Interviewer: How does a nanobody grip a site where greasy side chains lie between opposite charges?

Designer: That is the problem on this bacterial EthD family reductase. Its helices present nonpolar Met71, Pro74 and Ile77 alongside positive Arg68 and negative Glu81, with Ile92, Thr94 and Phe95 on a neighbouring strand. A binder has to cover the nonpolar surface without stranding the charges. All structures and binding outcomes here are a model's predictions, not measurements.

Interviewer: These are the sequences, each numbered sequentially rather than by an antibody scheme.

Target: MATTVVLYDRPDDPEKFDEYYFRVHVPLAGRIPGLTRFVVSDGPVSTTGSTPYHLVAELAFDSAEAMRAGMSSPEGIAATEDVANFAQGVTILTFDERVIQRPTDQSRTE

Starting nanobody: QVQLAESGGGLVQAGGSLRLSCAASGRTDSIFYMGWFRQAPGKERDFVAGINVDDGSTYYADSVKGRFTITRDNYKNTLYLQMDSLKPEDTAVYYCKGGVEIGPLFPFIFVWGQGTLVTVSS

Co-folded model of the target and the binder:
């Protein structure tokens, strides 16, 4: 229902970033209470903007309340603090999700 | 905007006590977390103690458990660190840190004070 998206700027040393990120940061972030989905970009990140991004992470929660509880927990604070150990620039986006019903999702069970 | 100002540092003998203060000003109702960190010369800034403002839960680094006590005065928006049984290895610049909610759906940043020096002599 609620999602945090983390955009990591391209670092000076992408291989060092990846080694630390997957070895240290991912296990820390994975401990955040209430986390229902944790995915990261696979391979290069393309953008039409001028900022080169290296990696995009998505962290999902069942609700805005669950996201606040998880992110304000000791585990959430520790994960956020750890970002300074490997990232040189980061943008964080938070939002509620609205499910858009597609025209092809109409029931055919008659 | 939130600003943090530490005070209470100084020179103390090993085994002695000090009480650090961190006064918060500005949009203090947006603070959800406060904590103390310290940095000895040539070392990284290390966690000392933290408090969740919403529920009052406290957290301590193992190296200070039983010797240091973090408290917060909600009325004055002031964070305290009572430091007892001080050791020479506690010598450092102590920094106050705040977690500050900056918008709806809980985006937040960390803010730091300027630091206060604690010197523990043997």
């Amino acid at each position: 229902m609620a999602t945090t998206v983390v955009l990591y700027d391209r670092p000076d040393d992408p291989e060092k970033f990846d080694e630390y990120y997957f070895r240290v940061h991912v296990p820390l972030a994975g401990r955040i209470p209430g986390l229902t989905r944790f995915v990261v970009s696979d391979g290069p990140v393309s953008t039409t903007g001028s900022t080169p991004y290296h990696l995009v992470a998505e962290l999902a929660f069942d609700s805005a309340e669950a996201m606040r509880a998880g992110m304000s927990s000791p585990e959430g604070i520790a994960a956020t603090e750890d970002v300074a150990n490997f990232a040189q620039g980061v943008t964080i986006l938070t939002f509620d999700e609205r499910v858009i019903q597609r025209p092809t999702d109409q029931s055919r069970t008659e | 905007q939130v600003q943090l100002a530490e005070s209470g540092g100084g020179l103390v003998q090993a085994g002695g006590s000090l009480r650090l203060s961190c006064a918060a000003s500005g949009r203090t109702d947006s603070i959800f977390y406060m904590g103390w960190f310290r940095q000895a010369p040539g070392k990284e800034r290390d966690f000392v103690a933290g408090i969740n403002v919403d529920d009052g839960s406290t957290y301590y680094a193992d190296s200070v458990k039983g010797r240091f006590t973090i408290t917060r005065d909600n009325y004055k928006n002031t964070l305290y660190l009572q430091m007892d049984s001080l050791k020479p290895e506690d010598t450092a610049v102590y920094y106050c840190k705040g977690g500050v909610e900056i918008g709806p759906l809980f985006p937040f940043i960390f803010v730091w004070g300027q630091g206060t020096l604690v010197t523990v002599s043997s």

Every mutation is in the nanobody, and each design is compared with the baseline, the best so far. What happens with Ile102→Glu and Ile109→Pro, both in the CDR3 loop?

Designer: The design scores far below the baseline. Neither isoleucine has a steady target contact, yet the model can no longer place the nanobody confidently. Contacts don't explain this; the new charge or proline's restricted backbone may disturb the loop.

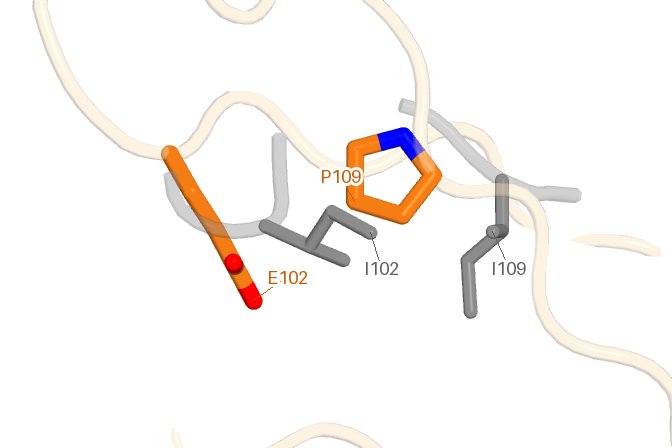
Ile102→Glu and Ile109→Pro, with old side chains gray and new ones orange; target residues, blue in these close-ups, are too distant to appear here. Throughout, dashed lines are the polar contacts of just the one model drawn; the text follows the consensus of the predictions, so the two can differ.

Interviewer: What about Lys97→His with Phe106→Asp, also in CDR3?

Designer: The predicted effect is strongly negative. In the baseline, Lys97 forms a salt bridge with the target's Glu81, while Phe106 rests against its Arg68, Met71 and Ser72. No reliable pose remains. Histidine is short and mostly neutral, and aspartate cannot cover a methionine as a ring does, so either could be responsible.

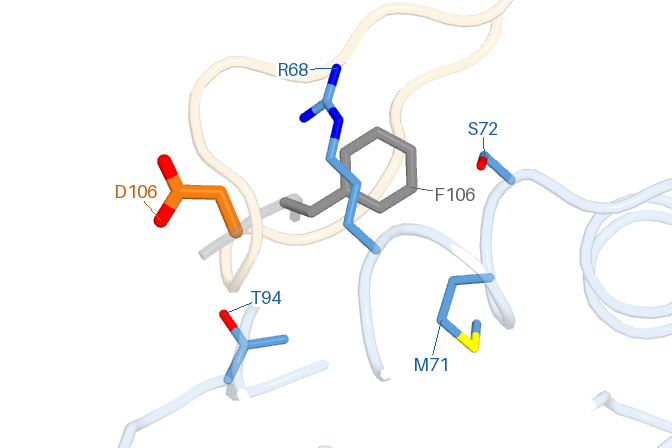
Phe106→Asp, overlaid on the baseline pose, with target Arg68, Met71 and Ser72.

Interviewer: And Leu105→Asn on its own?

Designer: It is expected to be a much weaker binder. Leu105 in CDR3 makes a backbone hydrogen bond to the target's Thr94 and lies against Thr94 and Phe95. With asparagine the placement becomes uncertain. In this version of the loop, leucine's nonpolar bulk may help hold the backbone against the strand.

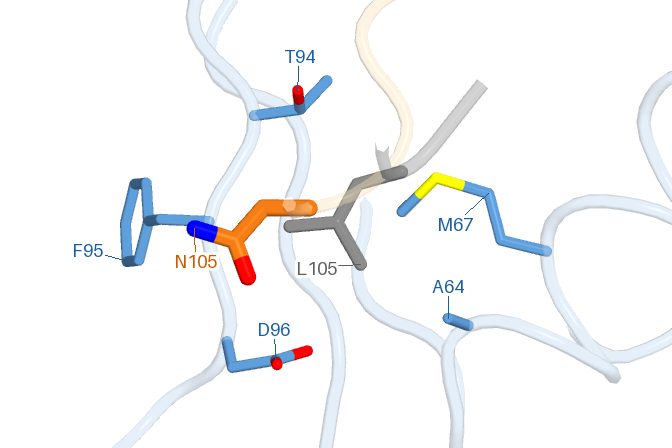
Leu105→Asn beside target Thr94, Phe95 and Asp96.

Interviewer: How does Pro107→Tyr fare?

Designer: It is predicted to be very harmful. Pro107 in CDR3 only grazes the target's Thr94, so there is little contact to lose, but the tyrosine variant has no dependable pose. The large ring may not fit beside the strand.

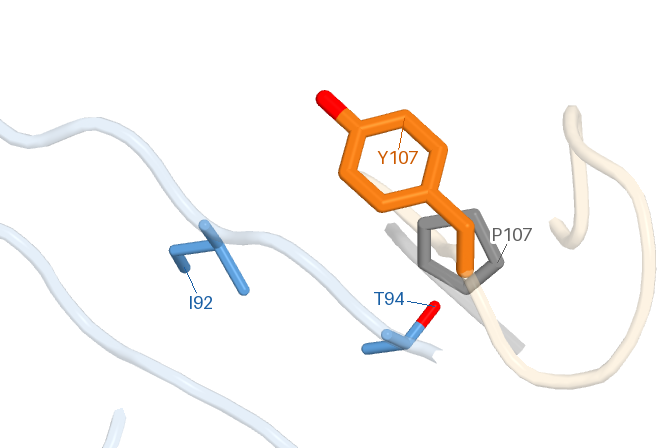
Pro107→Tyr near target Ile92 and Thr94.

Interviewer: Suppose Leu105→Ile comes with Phe106→Gln?

Designer: That scores well below the baseline, with no clear binding arrangement. Isoleucine stays nonpolar but branches next to the backbone that bonds to the target's Thr94. Glutamine puts a flexible amide where a ring covers the target's Met71. Their effects can't be separated.

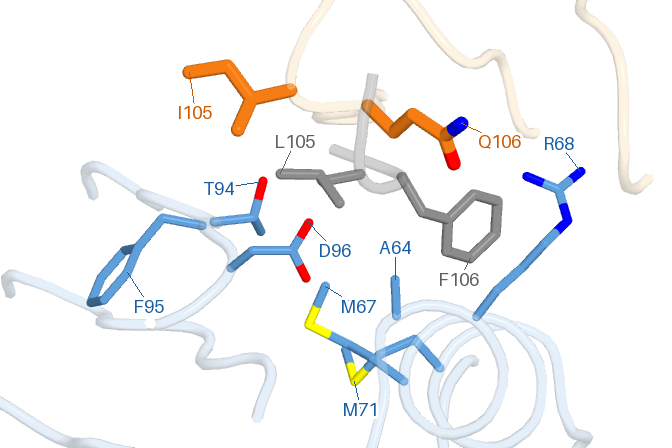
Leu105→Ile and Phe106→Gln, overlaid on the baseline pose, with target Arg68, Met71, Thr94 and Phe95.

Interviewer: And Leu105→Glu with Phe106→Pro?

Designer: A much weaker binder is expected, and the model settles on no convincing complex. Glutamate replaces the leucine beside the target's Phe95, possibly bringing negative charge near its Asp96. Proline both removes the ring from the helix and constrains the loop.

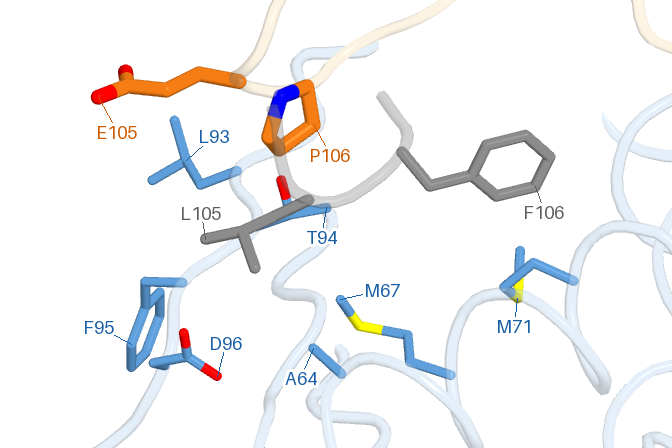
Leu105→Glu and Phe106→Pro, overlaid on the baseline pose, with target Met71, Thr94, Phe95 and Asp96.

Interviewer: What does Phe106→Arg do alone?

Designer: Its predicted effect is sharply negative. This single mutation leaves the pose unresolved, which suggests that the ring's contacts with the target's Arg68, Met71 and Ser72 matter. Arginine is large, but it lacks that nonpolar face and could repel Arg68.

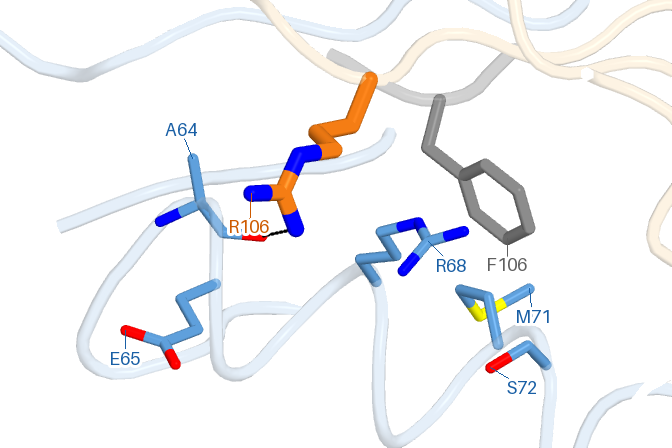
Phe106→Arg among target Arg68, Met71 and Ser72.

Interviewer: How about Tyr33→Leu in CDR1, together with Phe106→Asp?

Designer: The pair is predicted to do substantial harm. Tyr33 leans on the target's Ile77, so this strips two aromatic rings from the helical surface, and no trustworthy pose survives. Both designs containing Asp106 fare badly, so the leucine's own effect is unknown.

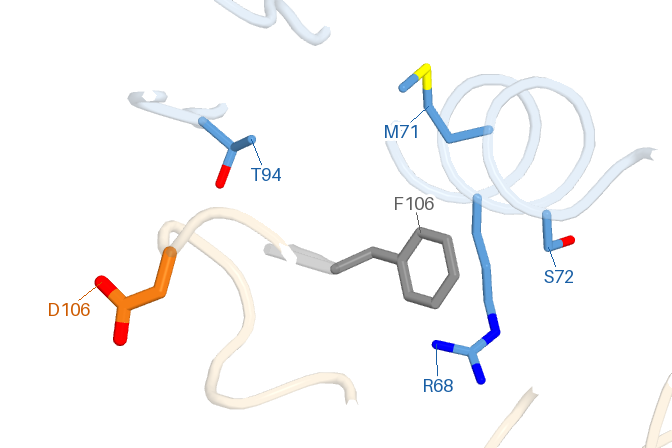
Phe106→Asp, overlaid on the baseline pose, beside target Arg68, Met71 and Ser72.

Interviewer: What comes of Asn52→Asp in CDR2 with Leu105→Ile?

Designer: It scores far below the baseline. Asn52 hydrogen-bonds to the backbone of the target's Ser72, and aspartate lacks the amide's ability to donate such a bond. But Ile105 also appears in an earlier poor design, and without a credible pose neither mutation can be singled out.

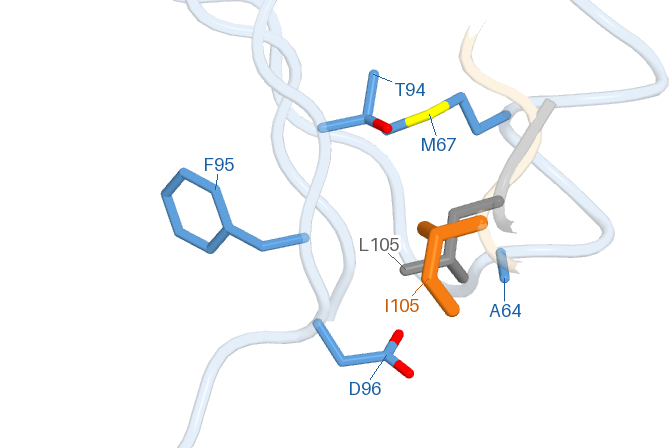
Leu105→Ile beside target Thr94, Phe95 and Asp96.

Interviewer: And Pro107→Leu?

Designer: This scores above the baseline and replaces it. Where proline hardly reaches the target, Leu107 packs against the target's Ile92, and the nanobody's Pro104 gains a backbone hydrogen bond to Thr94. Leucine seems to supply a nonpolar contact of suitable size while letting the loop settle along the strand. Merely removing proline isn't enough, as tyrosine shows.

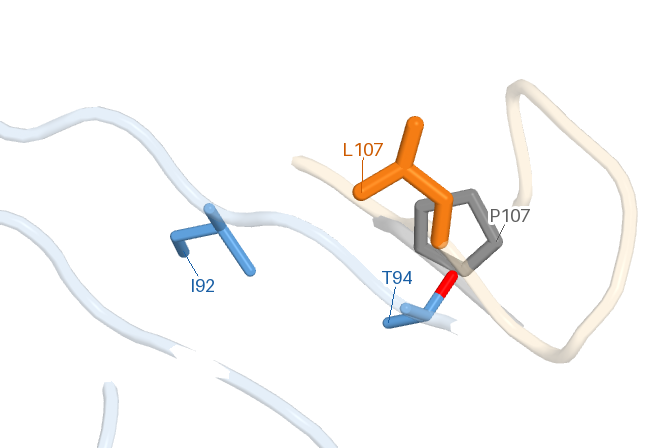
Pro107→Leu near target Ile92 and Thr94.

Interviewer: From there, what about Tyr59→Leu in CDR2 with Leu107→Tyr?

Designer: The predicted effect is heavily negative, and the pose becomes uncertain. The mutations take away Tyr59's ring from the target's Pro74 and Leu107 from its Ile92. Tyrosine at 107 already looks unfavorable alone, so this says little about leucine at 59.

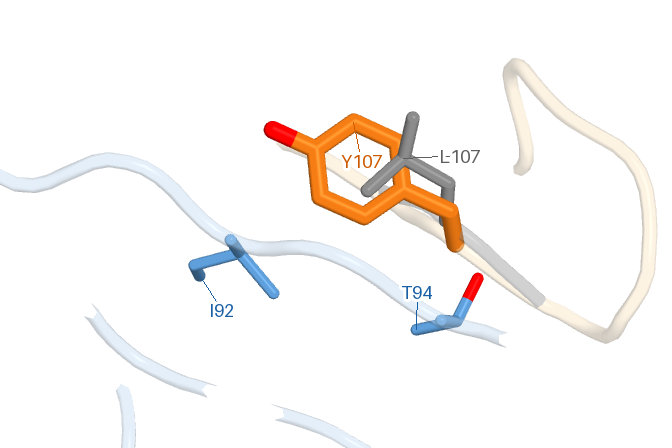
Leu107→Tyr near target Ile92 and Thr94.

Interviewer: How do Lys97→Arg and Leu105→Asn fare together?

Designer: The design is expected to be a stronger binder and becomes the baseline, with Leu107 retained. Arg97 keeps the salt bridge to the target's Glu81, though not lysine's packing against it. Asn105 keeps the backbone bond to the target's Thr94 and contact with Thr94 and Phe95, but loses the touch on Asp96 that leucine has in the preceding baseline.

These contacts don't explain the gain, and neither mutation can take the credit alone. Asparagine is very harmful in the starting design's predictions, so context matters: perhaps Leu107 now supports the loop enough to permit a polar residue here.

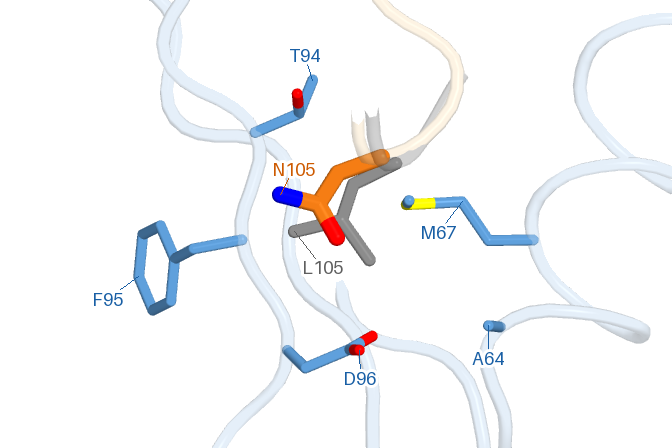
Leu105→Asn beside target Thr94, Phe95 and Asp96.

Interviewer: What about Glu101→Tyr with Leu107→Ile, both in CDR3?

Designer: They are predicted to be very harmful together. Glu101 forms a salt bridge with the target's Arg68, which neutral tyrosine cannot reproduce. Isoleucine's different branching might also fit the target's Ile92 less well. The model offers no firm pose to distinguish these explanations.

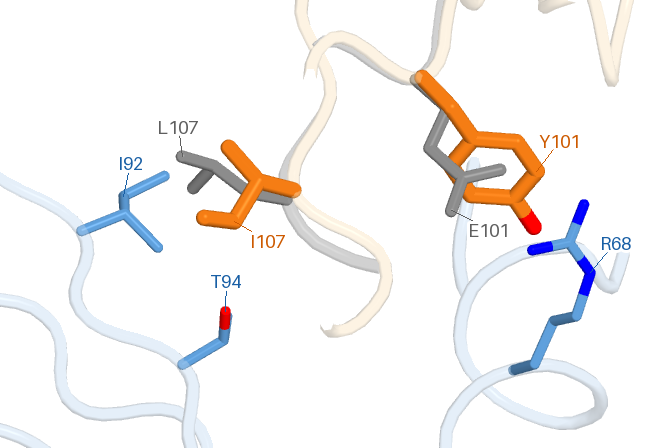
Glu101→Tyr and Leu107→Ile, overlaid on the baseline pose, with target Arg68, Ile92 and Thr94.

Interviewer: And Tyr33→Trp with Arg97→Lys?

Designer: The predicted effect is positive, and both mutations carry into the new baseline. Trp33 rests on the target's Ile77, as tyrosine does, and its broader ring may cover it better. Restoring Lys97 recovers packing on the target's Glu81 while keeping the salt bridge. Either could account for the gain. Asn105 stays, so it evidently doesn't require Arg97.

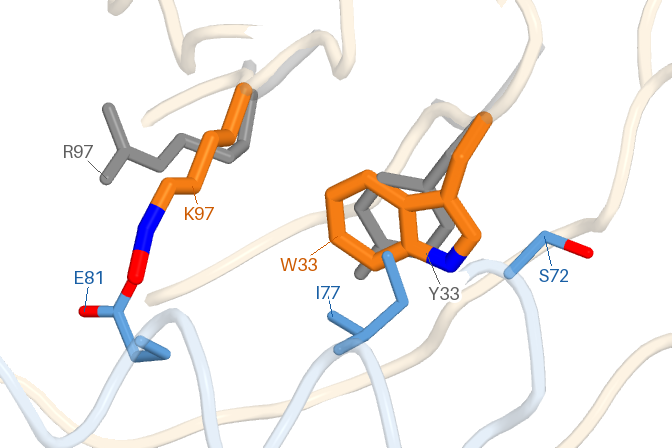
Tyr33→Trp and Arg97→Lys with target Ser72, Ile77 and Glu81.

Interviewer: What does Glu101→Asp do?

Designer: It scores far below the baseline, with no secure placement on the target. Aspartate keeps the negative charge but is one carbon shorter. The salt bridge to the target's Arg68 probably needs glutamate's reach, although a change in loop shape is also possible.

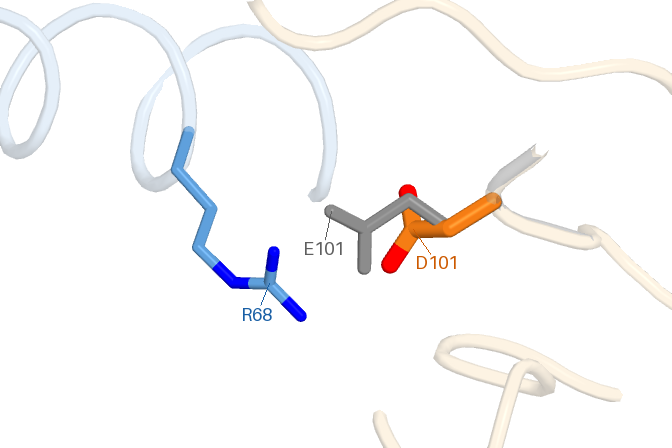
Glu101→Asp, overlaid on the baseline pose, with target Arg68.

Interviewer: And Trp33→Tyr combined with Glu101→Asp?

Designer: That is expected to be a far weaker binder, again without a reliable pose. Tyrosine can contact the target's Ile77 in earlier designs, but restoring it doesn't compensate for shortening Arg68's partner. Since Asp101 alone has a large effect, this doesn't settle tryptophan against tyrosine.

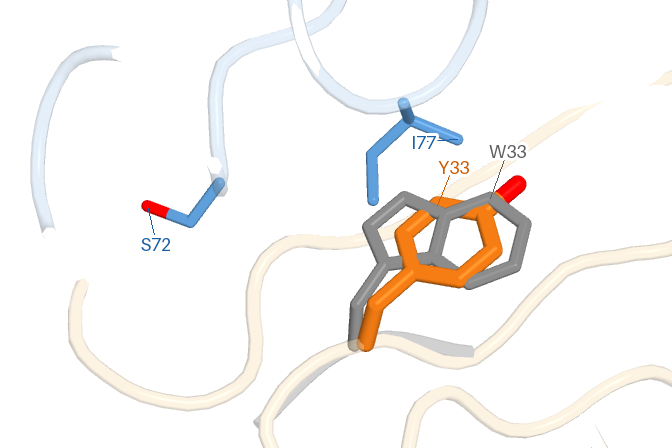
Trp33→Tyr, overlaid on the baseline pose, near target Ser72 and Ile77.

Interviewer: How does Tyr59→Phe compare?

Designer: It is predicted to be harmful, though less drastically than the other setbacks. The ring still sits on the target's Pro74, but elsewhere the nanobody's Phe106 loses contact with the target's Ser72. Removing the hydroxyl may shift how the nanobody sits, though the contacts reveal no direct role for that group.

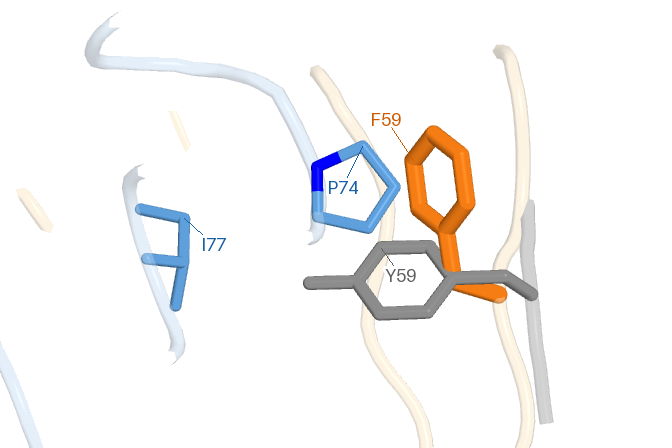
Tyr59→Phe beside target Pro74 and Ile77.

Interviewer: What about Phe108→Leu in CDR3?

Designer: The design scores well below the baseline. Phe108 lies against the target's Met71 and Thr80, and with leucine the model loses confidence in the complex. Being nonpolar apparently isn't sufficient; the ring's size and flat face probably matter, and aromatic rings often pair well with methionine.

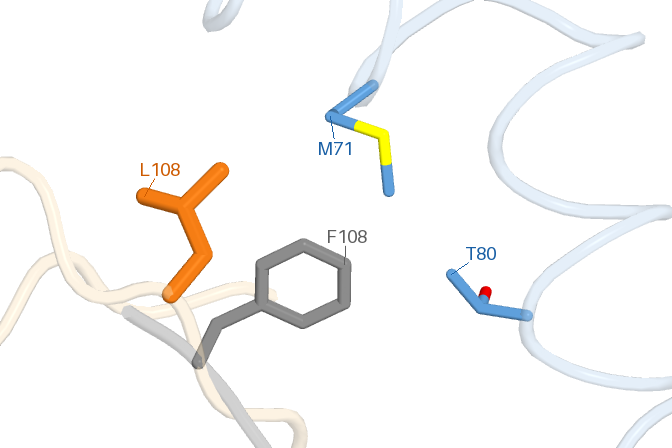
Phe108→Leu beside target Met71 and Thr80.

Interviewer: And Asp54→Gly in CDR2 with Phe108→Asn?

Designer: The predicted effect is strongly negative, with no dependable pose. Glycine gives up Asp54's salt bridge to the target's Arg68, and asparagine puts a small polar group in place of the ring on its Met71 and Thr80. Given the leucine result, losing that ring may suffice, so Asp54's importance remains unclear.

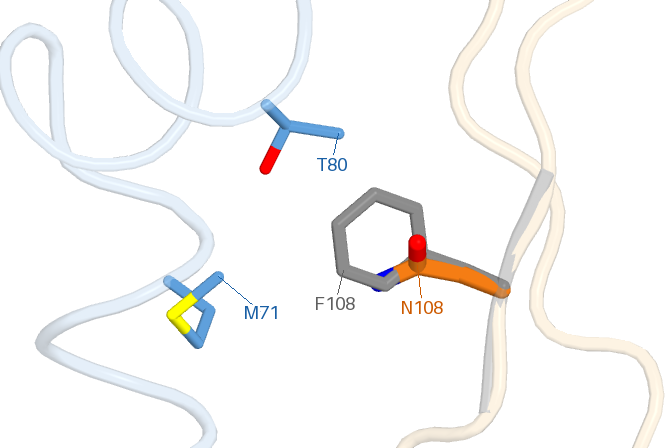
Phe108→Asn beside target Met71 and Thr80.

Interviewer: Which design comes out best overall?

Designer: The one carrying Tyr33→Trp, Leu105→Asn and Pro107→Leu, with the original lysine back at 97. It scores far above the start, and its predicted interface is confident.

Final nanobody: QVQLAESGGGLVQAGGSLRLSCAASGRTDSIFWMGWFRQAPGKERDFVAGINVDDGSTYYADSVKGRFTITRDNYKNTLYLQMDSLKPEDTAVYYCKGGVEIGPNFLFIFVWGQGTLVTVSS

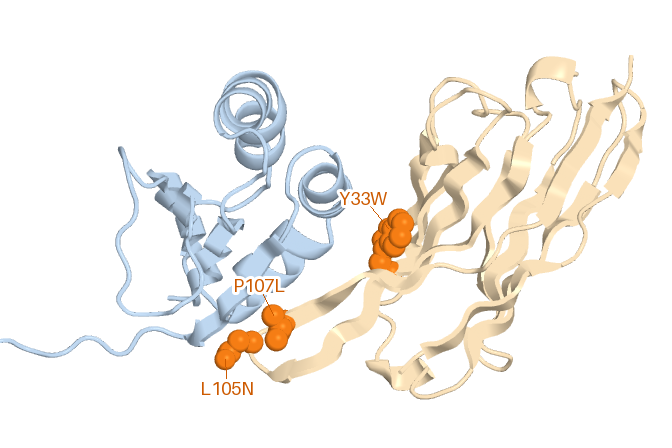
The final complex, with the target pale blue, the nanobody pale orange and side chains that differ from the start as orange spheres.

Interviewer: So what does this target want from a binder?

Designer: The predictions favor aromatic rings over the helices. The nanobody's Phe106 and Phe108 share the target's Met71, Phe110 covers its Ile77, Thr80 and Glu81, Phe32 and Trp33 meet its Ile77, and Tyr59 rests on its Pro74. The target's charges take opposite partners: Glu101 and Asp54 for Arg68, and lysine or arginine at 97 for Glu81.

Along the target's strand, they favor Leu107 against Ile92, with backbone hydrogen bonds from nanobody positions 104 and 105 to Thr94. Asparagine at 105 does well only in designs that also have Leu107.

They argue against arginine at 106, tyrosine at 107 and, less conclusively, other polar replacements for the CDR3 rings. Even conservative swaps deserve caution: shortening Glu101, reducing Phe108 to leucine and removing Tyr59's hydroxyl are each predicted to weaken binding.